# Redesigning a minibinder for a MarR family regulator, swap by swap

Our target was a MarR family transcriptional regulator from Bacillota.

Target sequence: MKKTFLMAIYPYLLKQYNIMFETIQKKYQITQIEIDVLAFLANNPEYHHAQDIVNIRGISKAYVSCSLDKLVKRGLVERQVDNENRRCNCLFVTPYANELIKEIRAVQDNYNEIAYQGLSDQDKEQFNRLISQIYENLGGNNNE

Starting binder sequence: PSLEARFLRQAANNYEAGVSPPEETVENMARYIRRHPKASPRLRRFVREAERMSGEELERFVRRFLGL

Modelled complex:
Amino acid sequence: MKKTFLMAIYPYLLKQYNIMFETIQKKYQITQIEIDVLAFLANNPEYHHAQDIVNIRGISKAYVSCSLDKLVKRGLVERQVDNENRRCNCLFVTPYANELIKEIRAVQDNYNEIAYQGLSDQDKEQFNRLISQIYENLGGNNNE
Amino acid sequence: PSLEARFLRQAANNYEAGVSPPEETVENMARYIRRHPKASPRLRRFVREAERMSGEELERFVRRFLGL
């Protein structure tokens, strides 16, 4: 394997993921960053702060903030003052987002089905362990 | 409402709407407990018991806890 293989292939994998959301983007008039933010909150409901999205996904604070403003304005996300840290808001997905979230998850499931075709459950578990170690080595948060 | 109450309301809405199946619902609660030291004894007990269950038994147990 060439020493740069991960860096050469990763952008292609992400590009293919993003392309699969183009129908949702048009249907709901929503950007990919807004999809990523909403999907993060829906898939990781133990996290409730904008900074969690910044830290875990590596999306800039400005882009996360802008995306959240739009999602809140559309009623898809709700902000609530954090009683334990009043300088922050807790973020929650609303029931108005249910159908959009189902469509997002269906695309994520389809992407995973295609991308992991031919891999056993053991292969997927090992892949997740290995990529999580790489993520952690690069300073990522992994609460596995 | 408290953070835990809002989290559980979201979990109930997701479960009832078919966004999250019962196994994922319990997994999300377990992750919430690990991240939030102030998680209630009631939630902690529920997750411990639910992790021993599957199928229809788990579905009934989750629905009862969420008030569905």

None of these binders was made or tested in a laboratory; the structures and the effects on binding are all predictions.

## Trial 1: Leucine 3 to tyrosine

We began in the binder's first helix, changing leucine 3 to tyrosine. The swap was predicted to weaken binding greatly, so the starting design remained our parent sequence, the best so far and the basis for the next trial.

Leu3 had nestled against the target's His48, Cys90 and Phe92. Tyrosine gained a hydrogen bond to target Asp82 but let go of Phe92, and binder Lys38 lost its salt bridge to target Glu84. The larger, more polar side chain probably fitted this patch less well.

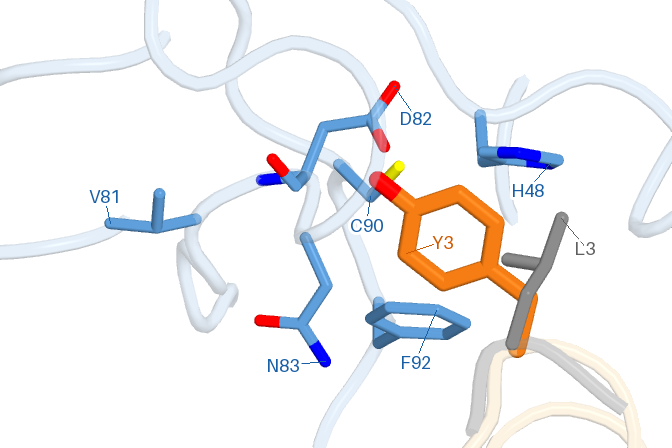
Leucine 3 to tyrosine, with the old side chain in gray, the new one in orange, and target residues including His48, Asp82, Cys90 and Phe92 in blue. Only one of the repeated predictions is pictured each time, with dashes for its possible hydrogen bonds; the text goes by what most predictions agree on, which may be fewer bonds.

## Trial 2: Valine 19 to glutamate

In the loop after that helix, we changed valine 19 to glutamate. This design came out far behind in the prediction.

Val19 had touched the target's Asn98, Lys102 and Arg105, with a backbone hydrogen bond to Arg105. Glutamate formed a salt bridge with that arginine, but lost the hydrogen bond and the other neighbors, and sat near the negative charge of target Asp109. The whole binder shifted. Apparently the new charge pair could not repay those costs.

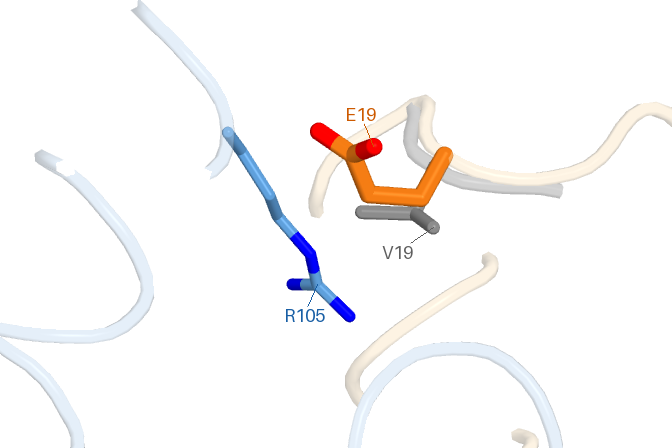
Valine 19 to glutamate beside target Arg105, with the old binder overlaid on the new pose.

## Trial 3: Tyrosine 32 to histidine

Moving to the binder's second helix, we changed tyrosine 32 to histidine. Predicted binding was about the same, and we kept the parent sequence.

Tyr32 had rested against target Glu46. Histidine only grazed it, while binder Gln10 picked up contact with target Val93. A smaller aromatic ring seemed an adequate substitute.

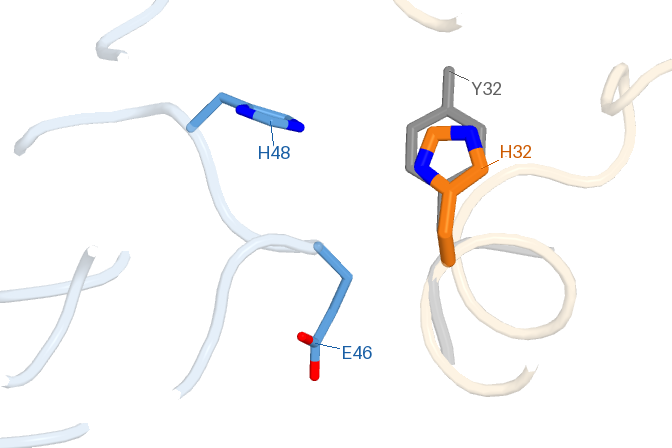
Tyrosine 32 to histidine, with target Glu46 and His48.

## Trial 4: Tyrosine 32 to serine

Then we changed tyrosine 32 to serine, and the result was a much poorer predicted binder.

This variant could not be placed reliably on the target, so we had no new contacts to read. One plausible explanation was that serine was too small to replace the ring's surface against target Glu46.

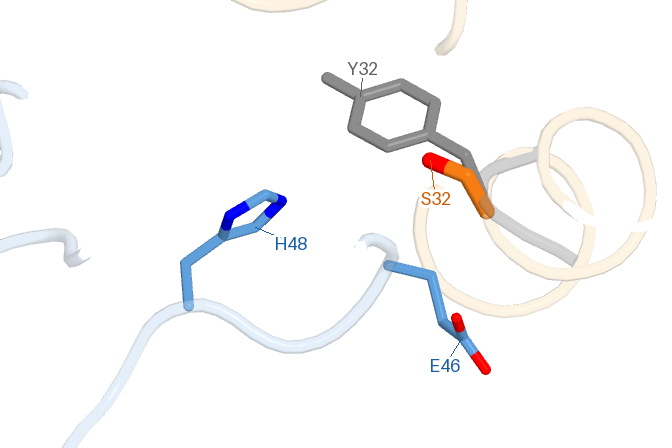
Tyrosine 32 to serine near target Glu46 and His48, with the variant overlaid on the earlier design's pose.

## Trial 5: Leucine 3 to arginine

Back in the first helix, we changed leucine 3 to arginine. This was expected to be a weaker binder than the parent sequence.

Arginine made salt bridges to the target's Asp82 and Glu84 and stayed against His48, but gave up Cys90 and Phe92. Binder Lys38 also lost its own bridge to Glu84. As with tyrosine, new polar contacts seemed a poor trade for leucine's hydrophobic fit.

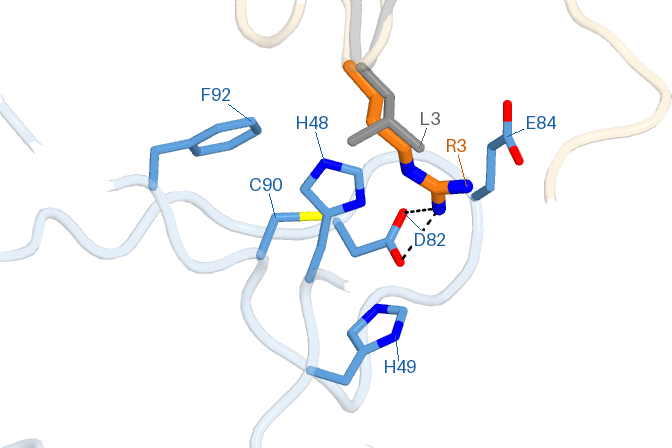
Leucine 3 to arginine among target residues including His48, Asp82, Glu84, Cys90 and Phe92.

## Trial 6: Glutamate 24 to glutamine

In the second helix, we changed glutamate 24 to glutamine. The swap was predicted to weaken binding sharply.

Glu24 had formed a salt bridge with target Arg105. Glutamine found no lasting partner, and the bridge from binder Lys38 to target Glu84 disappeared too. Because glutamine kept nearly the same shape, the comparison pointed to the negative charge as what mattered.

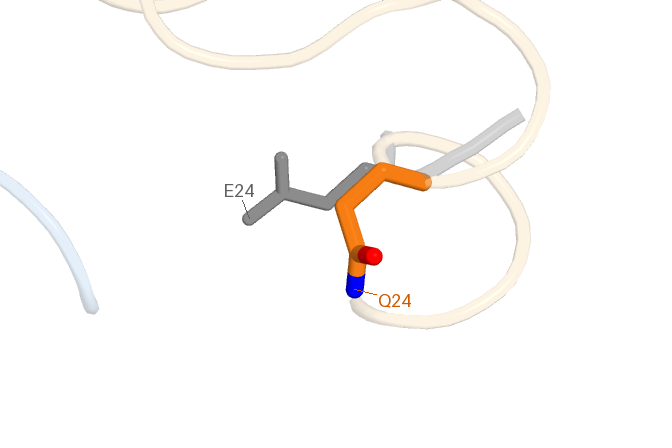
Glutamate 24 to glutamine, with the old binder overlaid on the new pose and no target residue near enough to draw.

## Trial 7: Alanine 17 to serine

Near the end of the first helix, we changed alanine 17 to serine. The two designs came out roughly level in the prediction, and the parent sequence stood.

Like alanine, serine touched target Asn98 and made a backbone hydrogen bond to target Lys102. It added a hydrogen bond to Asn98, which may have been worth little more than the bonds to water it replaced.

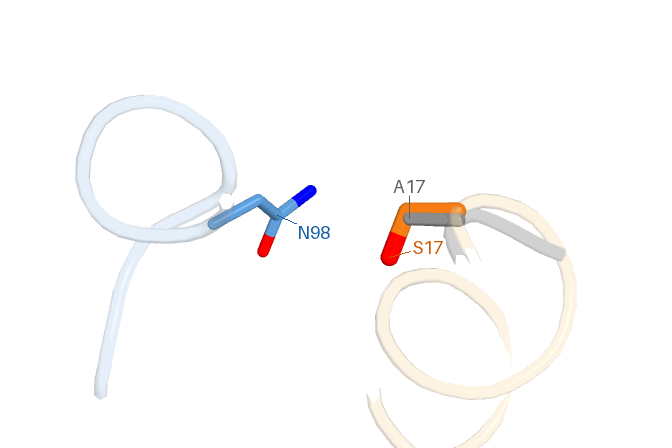
Alanine 17 to serine beside target Asn98.

## Trial 8: Glutamate 24 to lysine

Next we changed glutamate 24 to lysine, which gave a poorer predicted binder.

The salt bridge to target Arg105 vanished, and lysine made no stable contact in its place. The binder moved, with its Gln10 trading a hydrogen bond to the backbone of target Val93 for one to target Ala42. Why did reversing the charge cost less than removing it? The new pose may have offered some compensation, but the contacts did not settle that.

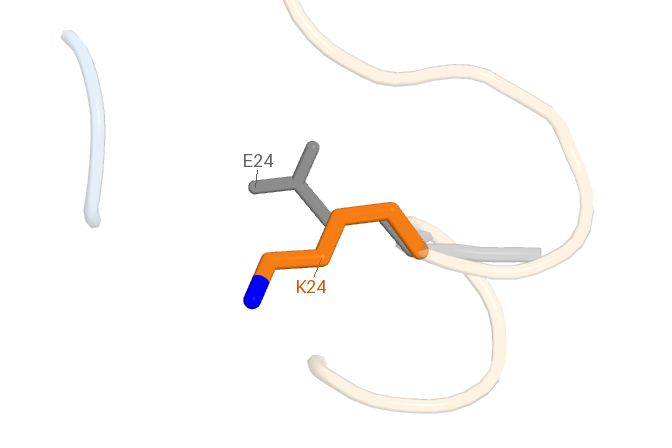
Glutamate 24 to lysine, with the old binder overlaid on the new pose and no target residue within drawing range.

## Trial 9: Tyrosine 32 to glutamine

Farther along the same helix, we changed tyrosine 32 to glutamine. The prediction put it far behind the parent sequence.

Glutamine left target Glu46 and hydrogen-bonded to target His48. Binder His36 lost its hydrogen bond to the Glu46 backbone, although binder Arg35 gained one. Taken with histidine and serine, this suggested that the position needed a flat ring more than a hydrogen-bonding group.

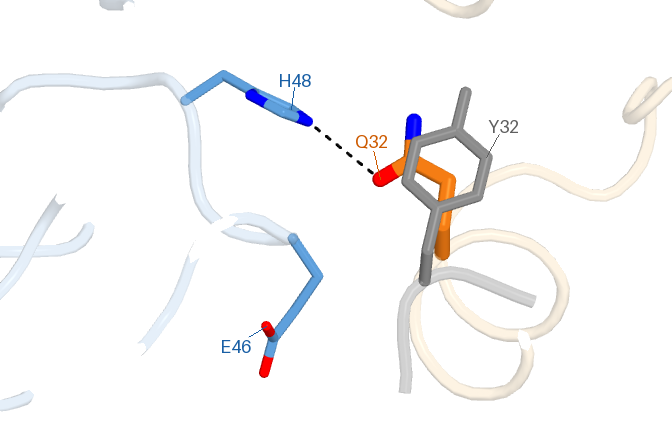
Tyrosine 32 to glutamine, with target Glu46 and His48.

## Trial 10: Glutamate 24 to isoleucine

We then changed glutamate 24 to isoleucine. This variant was expected to be a much weaker binder.

Isoleucine made no persistent contact, and the salt bridges to the target's Arg105 and Glu84 were both lost, as with glutamine here. Polar, positive and hydrophobic replacements had all fallen behind, consistent with Arg105 needing an acidic partner.

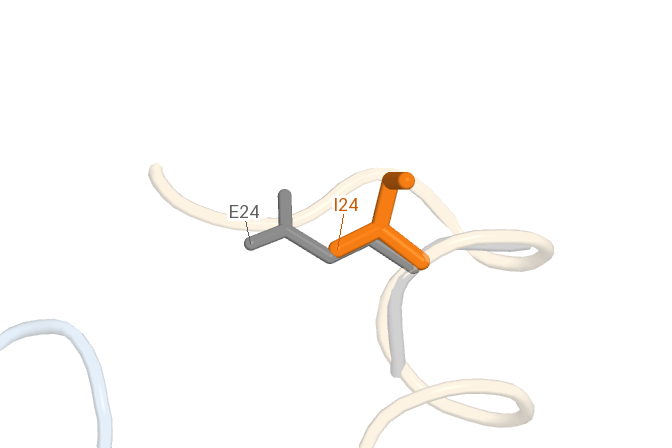
Glutamate 24 to isoleucine, with the old binder overlaid on the new pose and no target residue close enough to show.

## Trial 11: Arginine 31 to phenylalanine

Still in the second helix, we changed arginine 31 to phenylalanine. Binding was predicted to weaken substantially.

Arg31 had lain along target Glu46, formed a salt bridge with it, and hydrogen-bonded to the backbone of target Asn43. Phenylalanine touched the target's Glu46 and Glu144 but could supply neither polar interaction, which probably contributed to the drop.

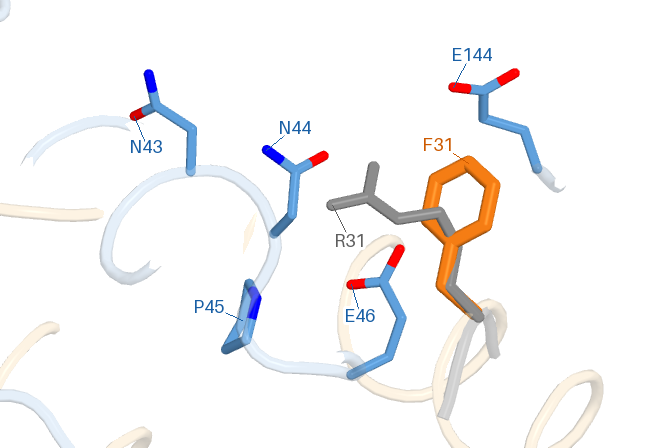
Arginine 31 to phenylalanine, with target Asn43, Asn44, Pro45, Glu46 and Glu144.

## Trial 12: Arginine 31 to methionine

We also changed arginine 31 to methionine, and it came out behind in the prediction.

Methionine still leaned on target Glu46, again without the salt bridge or hydrogen bond. In both swaps here, binder Leu3 also slipped off target Cys90. A flexible chain may have mimicked arginine's stem better than a rigid ring did, but the charged tip still appeared important.

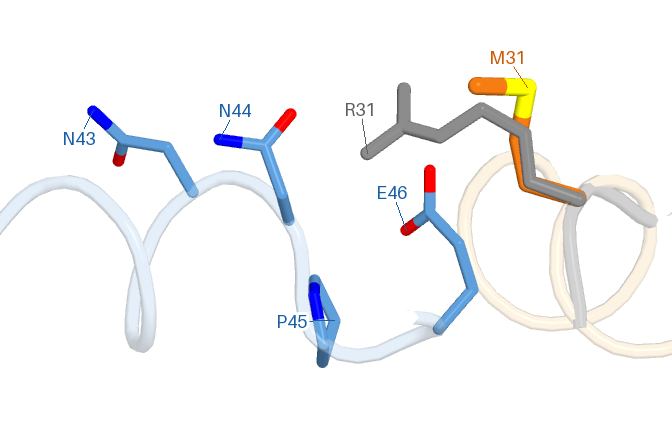
Arginine 31 to methionine, with target Asn43, Asn44, Pro45 and Glu46.

## Trial 13: Asparagine 13 to leucine

Returning to the first helix, we changed asparagine 13 to leucine. That made a far poorer predicted binder.

Asn13 had sat against target Pro95, whereas leucine held no steady contact. The binder shifted and made some new contacts, but its Arg6 no longer lay against target Gln80, and its Gln10 lost the hydrogen bond to target Val93. The small polar residue may have helped keep this helix in register.

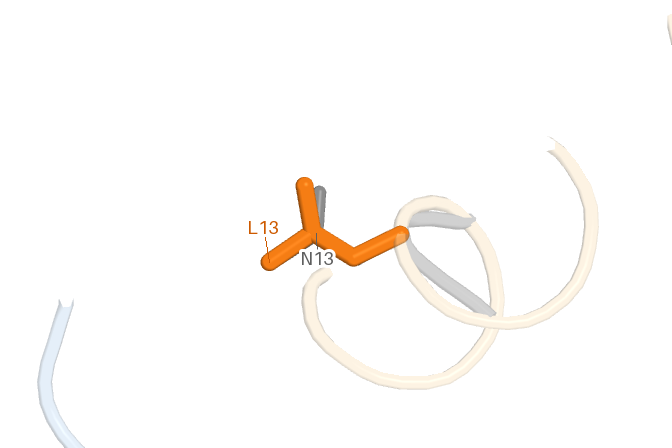
Asparagine 13 to leucine, with the old binder overlaid on the new pose and no target residue near enough to appear.

## Trial 14: Glutamine 10 to phenylalanine

One helical turn earlier, we changed glutamine 10 to phenylalanine. Predicted binding was essentially unchanged, and the swap was not kept.

Gln10 had hydrogen-bonded to the backbone of target Val93. The ring instead settled among the target's Ala42, Pro45, Phe92 and Val93. It looked like an even exchange of a hydrogen bond for hydrophobic contact.

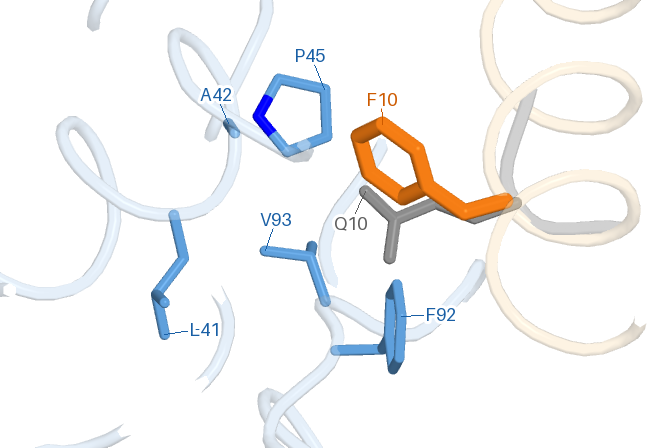
Glutamine 10 to phenylalanine, with target Leu41, Ala42, Pro45, Phe92 and Val93.

## Trial 15: Alanine 17 to glycine

Next we changed alanine 17 to glycine. The swap was predicted to strengthen binding, and this design became the parent sequence.

Glycine kept the backbone hydrogen bond to target Lys102 but no longer touched target Asn98. Binder Gln10 gained contact with target Phe92, while binder Leu3 and Val19 lost contact with target Cys90 and Lys102, respectively. These contacts did not explain the gain; perhaps glycine let the helix end adopt an easier backbone shape.

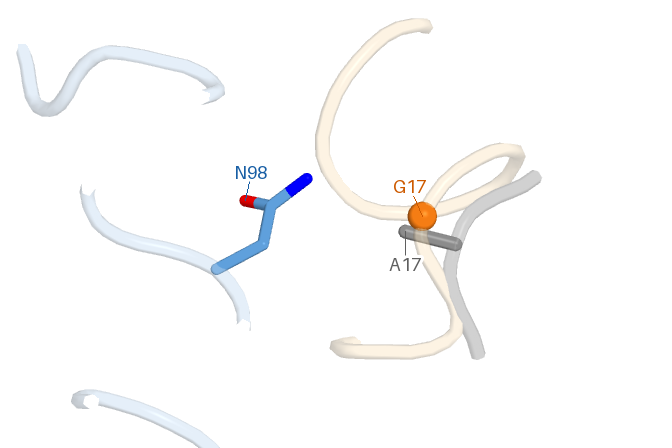
Alanine 17 to glycine beside target Asn98.

## Trial 16: Phenylalanine 7 to tyrosine

With Gly17 in place, we changed phenylalanine 7 to tyrosine in the first helix. The prediction was about a tie, so phenylalanine stayed.

In this parent sequence, Phe7 rested on target Pro45. Tyrosine did too, and also reached target His48, while binder Leu3 regained target Cys90. There seemed to be room for the hydroxyl, but little use for it.

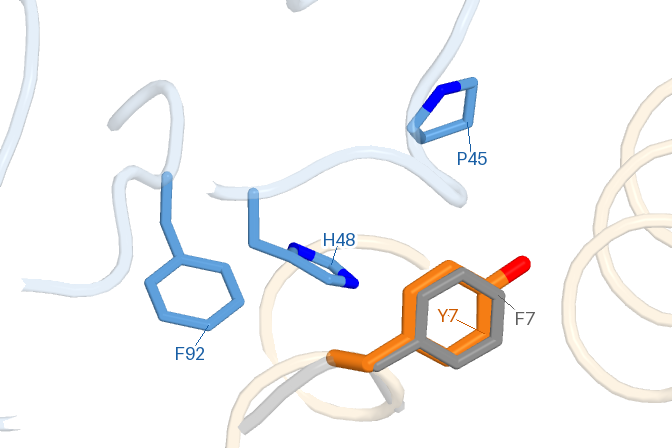
Phenylalanine 7 to tyrosine, with target Pro45, His48 and Phe92.

## Trial 17: Asparagine 14 to phenylalanine

On the same face of that helix, we changed asparagine 14 to phenylalanine. It came out ahead in the prediction and joined Gly17 in the parent sequence.

Asn14 had only brushed the target's Val93 and Asn98. Phenylalanine reached across to the target's Ala42, Val93 and Ile101, and binder Asn13 gained a backbone hydrogen bond to target Asn98. The likely benefit was that the ring covered a hydrophobic patch that asparagine had left largely unused.

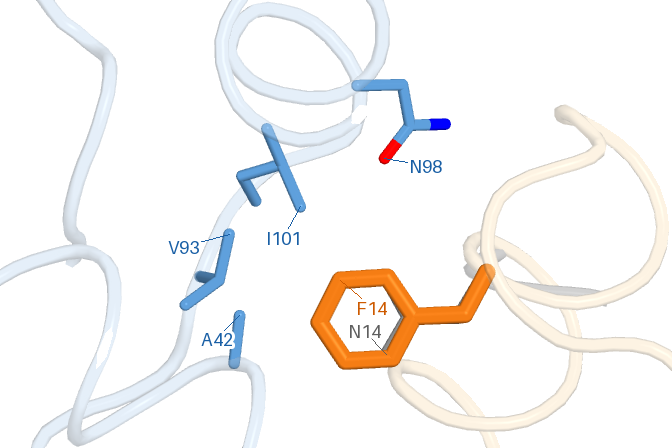
Asparagine 14 to phenylalanine, with target Ala42, Val93, Asn98 and Ile101.

## Trial 18: Asparagine 28 to leucine

In the second helix, we changed asparagine 28 to leucine. The variant was expected to be a weaker binder and was set aside.

Both side chains lay against target Pro45, so the contacts offered no explanation. A more hydrophobic residue beside a proline was no guarantee of a gain.

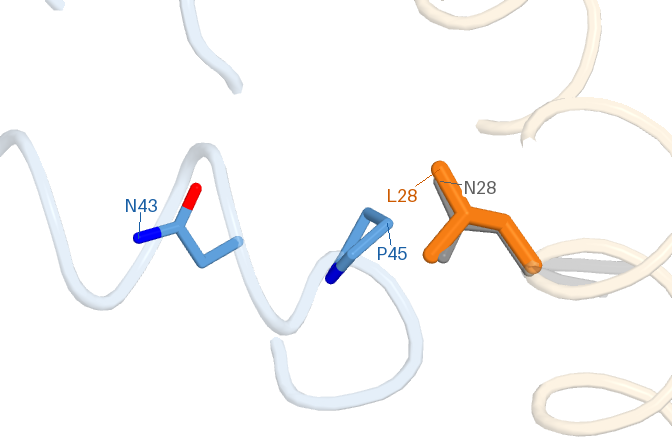
Asparagine 28 to leucine, with target Asn43 and Pro45.

## Trial 19: Leucine 3 to isoleucine

At the start of the first helix, we changed leucine 3 to isoleucine. It was about as good a predicted binder as the parent sequence, which we retained.

Both residues touched the target's His48, Cys90 and Phe92. Set beside tyrosine and arginine, which had each lost Phe92, this suggested a preference for a medium-sized aliphatic side chain.

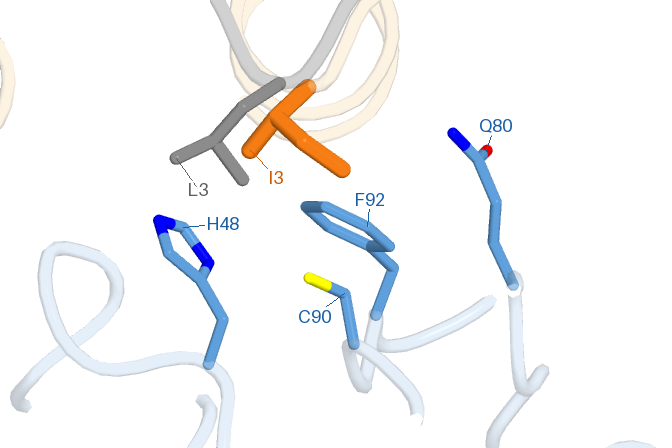
Leucine 3 to isoleucine, with target His48, Gln80, Cys90 and Phe92.

## The final design

The best design came from trial 17 and carried two swaps, alanine 17 to glycine and asparagine 14 to phenylalanine. It came out far ahead of the starting design in the prediction, with a confidently modelled interface.

Final binder sequence: PSLEARFLRQAANFYEGGVSPPEETVENMARYIRRHPKASPRLRRFVREAERMSGEELERFVRRFLGL

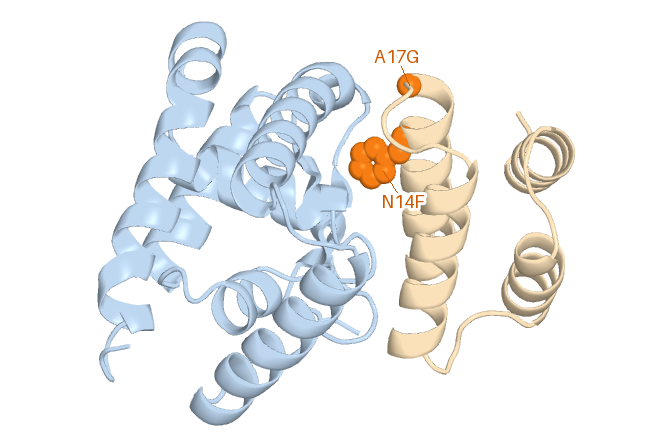
The whole final complex, with the target in pale blue, the binder in pale orange, and side chains that differ from the start as orange spheres.

So what did this target want from a binder? Along the binder's first helix, the predictions favored leucine or isoleucine at position 3, against target His48, Cys90 and Phe92, and phenylalanine at 14, over target Ala42, Val93 and Ile101. They preferred glycine at 17, and accepted phenylalanine or tyrosine at 7 and glutamine or phenylalanine at 10.

Along the second helix, they favored matched charges: glutamate at 24 for target Arg105, and arginine at 31 for target Glu46, with a tyrosine or histidine ring next door at 32. The binder's Arg6, Arg35 and Lys38 also paired with the target's Glu78, Asp52 and Glu84, respectively, although no trial varied them.

The predictions argued against giving up the charges at binder positions 24 and 31 or the ring at 32, against tyrosine or arginine at 3, and against replacing Val19 with glutamate or either Asn13 or Asn28 with leucine. They rewarded added hydrophobic bulk where it reached a nonpolar patch without sacrificing an existing interaction.